# Editing an antibody Fv against a DUF1871 protein

A helical tyrosine, with leucines and charged side chains for neighbors, marks this site on the DUF1871 domain-containing protein of Botrimarina mediterranea. The structures and binding effects described here may be plausible, but all were computed and none was measured.

Target: MRRVTGPQIEMVRPVLNKWDPIGVSQYVADEYDAYIADVVSLLLDGRSRDEIAAYLYRLGTEQIGLSGDQDRCLAAADKLLALDLPTEEY

Starting Fv: VH: QVQLQESGGGLVNLGGSMTLSCVASGFNIDTFEMSWVRQTPEKTLELVAAISPFVDLTYYPDTLKGRVTISRDNAKKTLYLQMSSLNFEDTALYYCARTAFFSFSMDYWGQGTTVTVSS VL: DIELTQSPPSLPVSLGDQVSISCRSSQSEDYEIYRKYLHWYLQKPGQSPKLVIYKISNLASGVPDRFSGSGSGTDFTLKISRVAAEDLGLYFCSQDLYYPRTFGSGTKLEIK

Numbering is sequential along each chain. Binder residues carry VH or VL, and all others belong to the target.

In the starting model, VH F54 lay against that tyrosine, Y55, and against R58, L59, E62 and Q63. CDR-H3 reached A34 and Y35, while VL met D33 and the target's N-terminal region. Each mutant was compared with the parent sequence, meaning the best design up to that point.

1. VH F102K had a positive predicted effect. The CDR-H3 phenylalanine had only grazed E31, whereas lysine formed a salt bridge with it, so a positive charge probably suited this acidic spot better than a ring. Elsewhere, CDR-L1 gained packing on G6, E10 and D33, and some VH contacts fell away. The edit was kept.

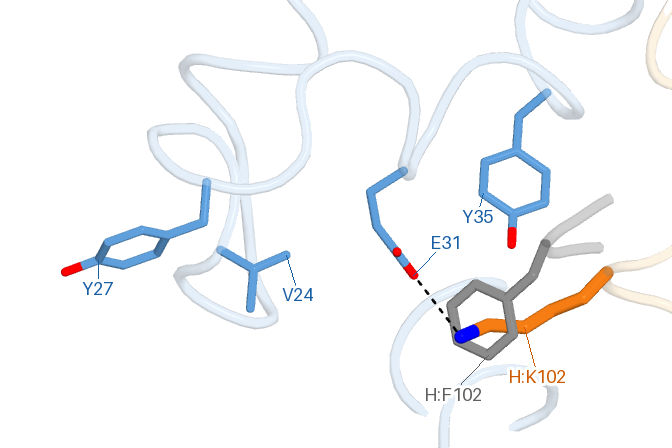
VH F102K is shown with the old side chain in gray, the new one in orange, and target V24, Y27, E31 and Y35 in blue. Throughout, dashed lines are the polar contacts of just the one model drawn; the text goes by what most predictions agree on, which may be fewer bonds.

2. VH V55S + VL Y98S was computed to be unfavorable. VH V55 in CDR-H2 had brushed L42 and R47, and VL Y98 in CDR-L3 had brushed V4. The first serine held no lasting contact, and the second just reached R3. Losing nonpolar surface may have outweighed a new salt bridge from VH D56 to R47. Neither edit was retained.

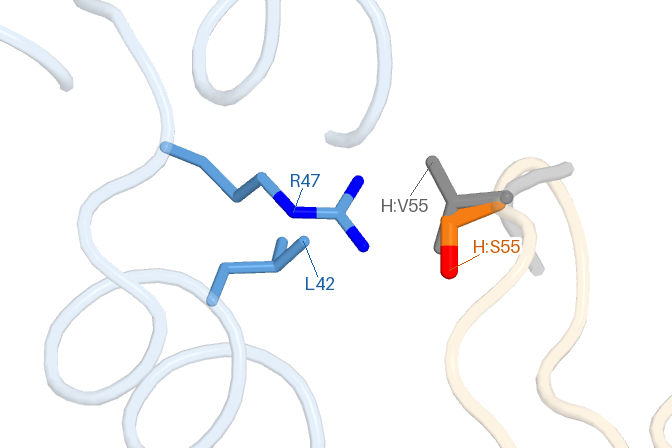
VH V55S appears beside target L42 and R47.

3. For VH F54N + VL K36N, the predicted effect was strongly negative. In the parent sequence, VH F54 covered the patch around Y55 and L59, and VL K36 in CDR-L1 formed a salt bridge with D30. The mutant could not be placed reliably on the target and was dropped. Asparagine offers neither a broad ring nor a charge, so either loss could have mattered.

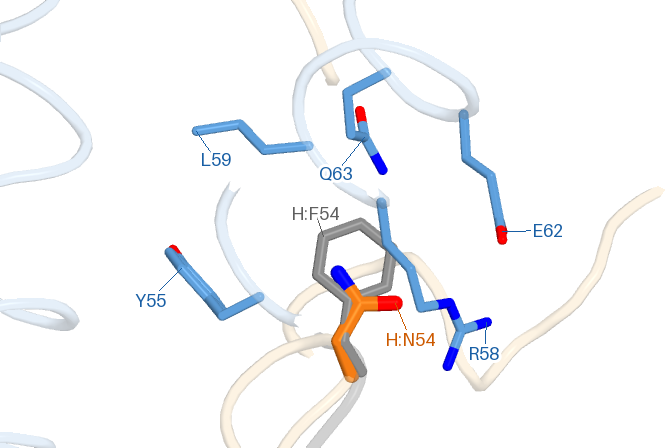
VH F54N is laid onto the parent sequence's pose, among target Y55, R58, L59, E62 and Q63.

4. VH F101P + VH F104H was computed to be strongly favorable. VH F101 had rested against Y35, L59, Q63 and I64, yet proline kept only Q63. VH H104 skimmed R2 and A34, much as its predecessor had skimmed A34. New packing appeared elsewhere: VH V55 on Y55, VH Y59 on S41 and VL L97 on A34. The local contacts do not explain the gain, though a slimmer, stiffer CDR-H3 may have let other loops settle. Both edits were carried forward.

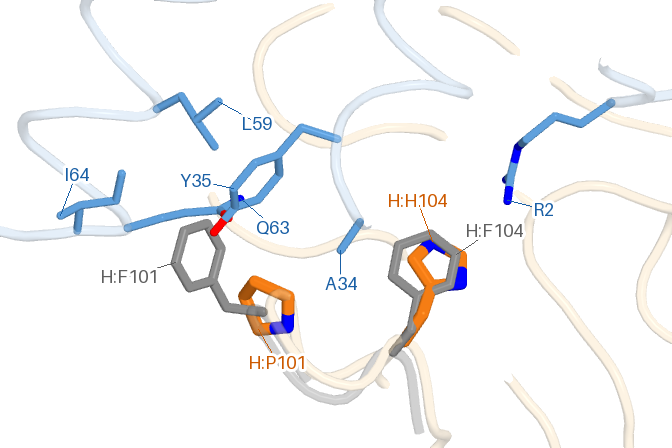
VH F101P + VH F104H is drawn with target R2, A34, Y35, L59, Q63 and I64.

5. The predicted effect of VH D56Y + VH Y59S was negative. In CDR-H2, VH Y59 had hydrogen-bonded to D38 and S41 and leaned on R2, but the much shorter serine met only M1. VH position 56 engaged the target in neither form. Neighboring residues picked up M1 contacts, apparently too little to compensate, and the parent sequence stood.

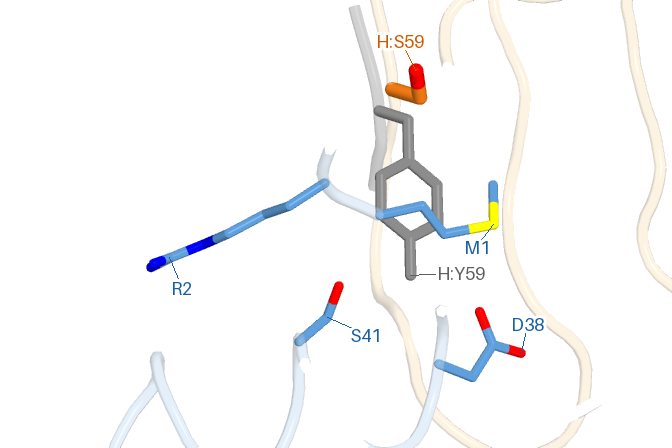
VH Y59S is shown near target M1, R2, D38 and S41.

6. VL Y99W was computed to be unfavorable. The larger CDR-L3 ring pressed against R2 and R3, which tyrosine had touched only lightly. However, VL Y34 lost its hydrogen bond to the G6 backbone, VL L97 left A34, and VL P100 left M1. The bulk seems to have improved one contact at the expense of others, and tyrosine stayed.

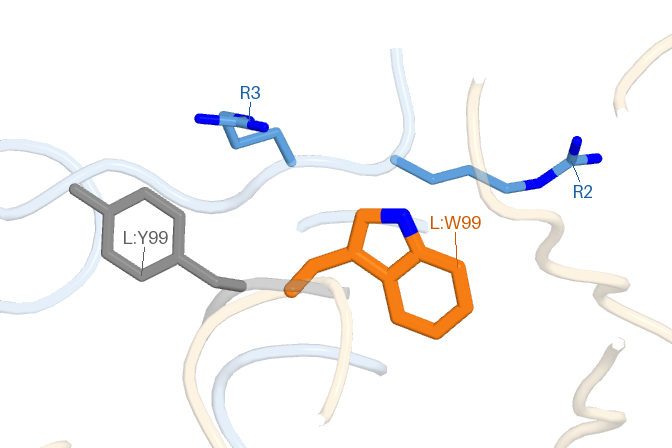
VL Y99W sits beside target R2 and R3.

7. VL Y37L + VL L97V had a large negative predicted effect. Both original residues had packed against A34, and VL Y37 in CDR-L1 had also hydrogen-bonded to its backbone. Neither smaller replacement stayed in contact, although VH H104 gained a bond to that backbone. Alanine projects very little, so the binder probably needed to supply the reach. The pair was discarded.

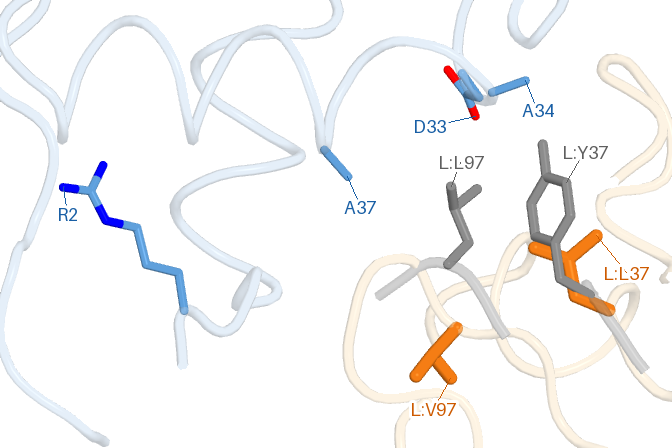
VL Y37L + VL L97V is seen with target R2, D33, A34 and A37.

8. With VH S105A + VL Y37F, the computed result was unfavorable. Phenylalanine lay against D33 and A34 but lacked the hydroxyl that had bonded to the A34 backbone. VH position 105 in CDR-H3 had no stable contact before or after. VH D62 gained a salt bridge to R3, while contacts with Y55, S41 and A34 were lost elsewhere. Neither edit was kept.

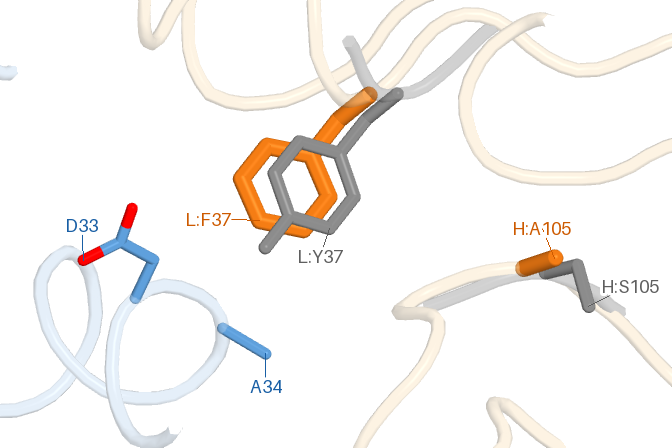
VH S105A + VL Y37F is shown with target D33 and A34.

9. VH Y59W + VL Y37F was computed to be unfavorable. Tryptophan rested on M1 without the tyrosine's bonds to D38 and S41, and phenylalanine again gave up the bond to A34. Both positions stayed aromatic, which suggests that rings alone were not enough, though the two effects could not be separated. The parent sequence was unchanged.

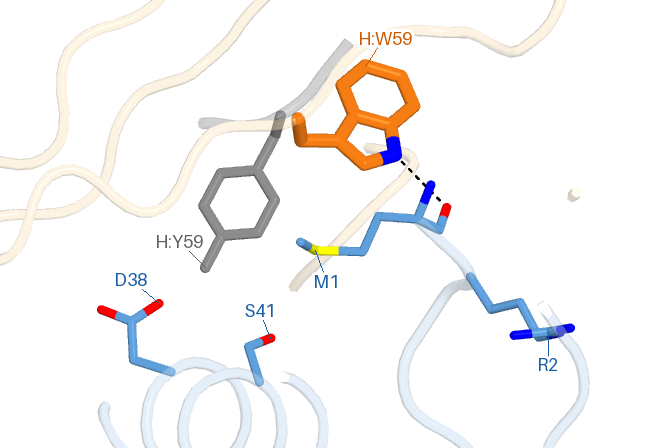
VH Y59W appears with target M1, R2, D38 and S41.

10. VL Y34N + VL P100K gave a negative predicted effect. VL Y34 in CDR-L1 had bonded to the backbone of V4 and G6 and packed against G6 and I9, and asparagine kept none of this. In CDR-L3, proline's fit against M1 and R2 gave way to a lysine near R3, a likely source of repulsion. The mutant was set aside.

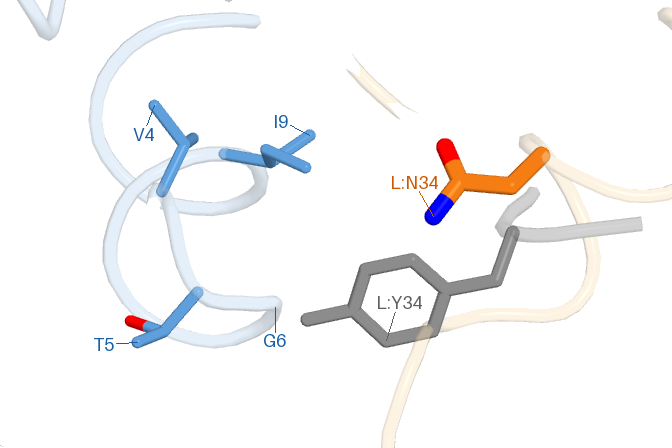
VL Y34N is drawn beside target V4, T5, G6 and I9.

11. VL Y37F on its own was computed to be unfavorable. The ring packed against D33 and A34, but the hydrogen bond to the A34 backbone vanished, as did the contact between VL P100 and M1. Because only a hydroxyl had been removed, this was the cleanest evidence that the group helped, and its loss may also have burdened mutants 8 and 9. Tyrosine was retained.

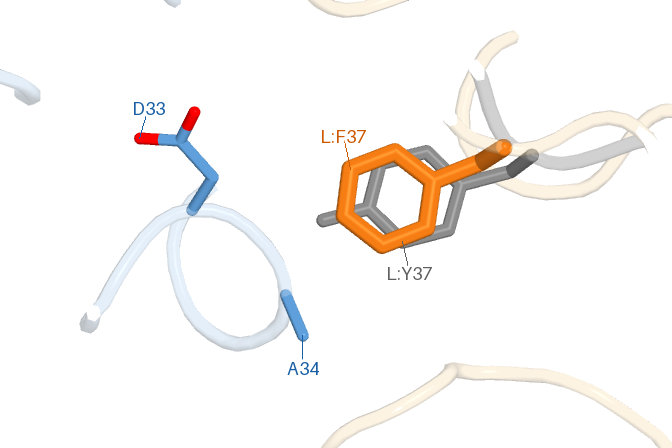
VL Y37F lies next to target D33 and A34.

12. The predicted effect of VH Y59R + VL Y34P was negative. Arginine formed a salt bridge with D38, kept a hydrogen bond to S41 and traded R2 for M1. Proline still touched I9 but could not donate a bond to the backbone of V4 or G6. That loss may have masked a reasonable arginine fit, but the edits were not tested apart, and both were dropped.

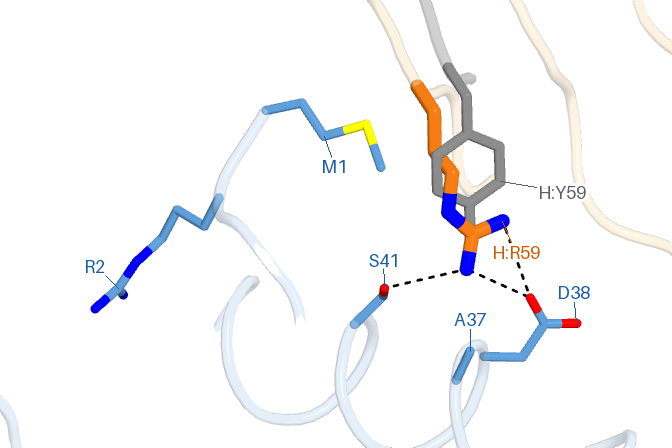
VH Y59R is shown among target M1, R2, A37, D38 and S41.

13. VH E33Y + VL L97T was computed to be unfavorable. In CDR-H1, tyrosine replaced a like-charge approach to D38 with a hydrogen bond and packing, but sacrificed the glutamate's salt bridge to R2. Threonine, shorter and more polar than leucine, lost hold of A34. The losses presumably outweighed the relief at D38, and the parent sequence remained.

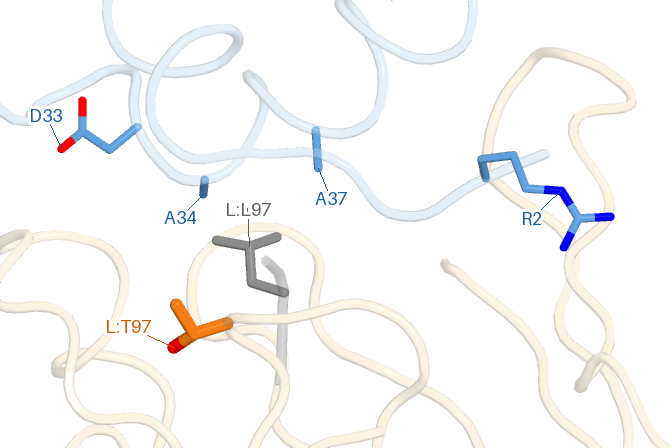
VL L97T appears near target R2, D33, A34 and A37.

14. For VH S52M + VL L59R, the predicted effect was positive. The CDR-H2 serine had scarcely reached D38, whereas the long, flexible methionine lay across D38, L42 and Y55. The gain came even though VH V55 left Y55 and VH Y59 lost its bonds to D38 and S41. VL position 59 in CDR-L2 had no lasting contact either way, making methionine the likelier cause, though no mutant isolated it. Both edits were kept.

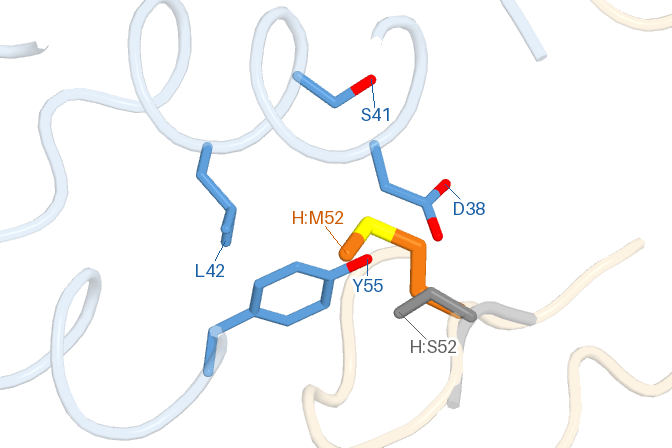
VH S52M is drawn with target D38, S41, L42 and Y55.

15. VH F54E + VL Y34L was computed to be strongly unfavorable. VH F54 had still covered the Y55 patch, and VL Y34 had rested on I9. No dependable pose emerged for the mutant, which was rejected. Glutamate would put a negative charge near L59 and E62, plausibly a poor substitute for a ring, although the VL edit may have contributed.

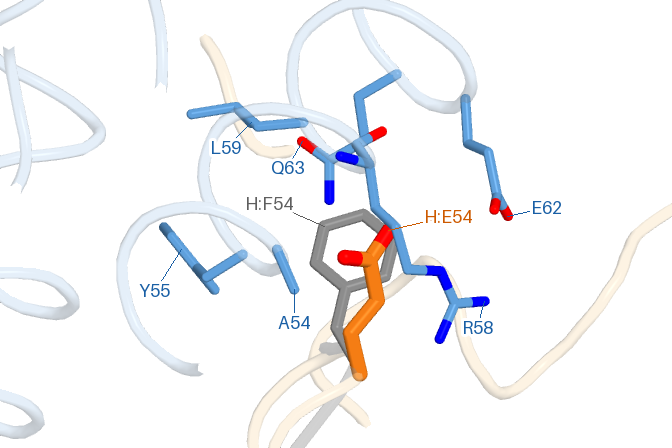
VH F54E is overlaid on the parent sequence's pose, with target Y55, R58, L59, E62 and Q63.

The best design overall was mutant 14, whose predicted binding was far more favorable than that of the starting Fv, with a confidently modelled interface. It carried VH S52M + VH F101P + VH F102K + VH F104H + VL L59R.

Final Fv: VH: QVQLQESGGGLVNLGGSMTLSCVASGFNIDTFEMSWVRQTPEKTLELVAAIMPFVDLTYYPDTLKGRVTISRDNAKKTLYLQMSSLNFEDTALYYCARTAPKSHSMDYWGQGTTVTVSS VL: DIELTQSPPSLPVSLGDQVSISCRSSQSEDYEIYRKYLHWYLQKPGQSPKLVIYKISNRASGVPDRFSGSGSGTDFTLKISRVAAEDLGLYFCSQDLYYPRTFGSGTKLEIK

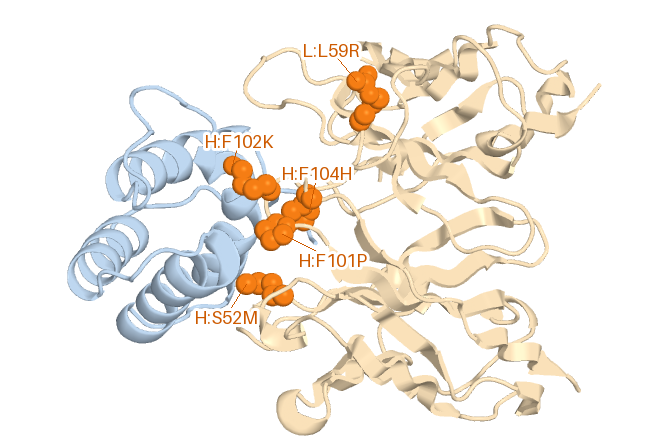
The final complex is shown with the target in pale blue, the binder in pale orange and the changed side chains as orange spheres.

Against this target, the predictions favor nonpolar cover around L42, Y55 and L59. In the final model, CDR-H2 supplied it through the ring of VH F54 and the aliphatic side chains of VH M52, VH V55 and VH L57. Both mutants that made VH position 54 polar lost a reliable pose, though each carried a second edit.

Around that patch, the predictions favor complementary charges, most clearly VH K102 against E31, with VH D30 also pairing with R58. In CDR-H3, they prefer VH P101 and VH H104, taken together, to two phenylalanines.

On the VL side, they favor side chains that reach the target: leucine at VL 97 for A34 and A37, and tyrosines at VL 34 and VL 98 for the region from V4 to I9, all on the evidence of paired edits. VL Y99 and VL P100 held the target's N-terminus. Tyrosine was also preferred at VL 37 and, less clearly, at VH 59, although their earlier hydrogen bonds were absent from the final model. The predictions argue against shortening the VL residues near A34, enlarging VL Y99 to tryptophan and, more tentatively, placing a positive charge beside R3.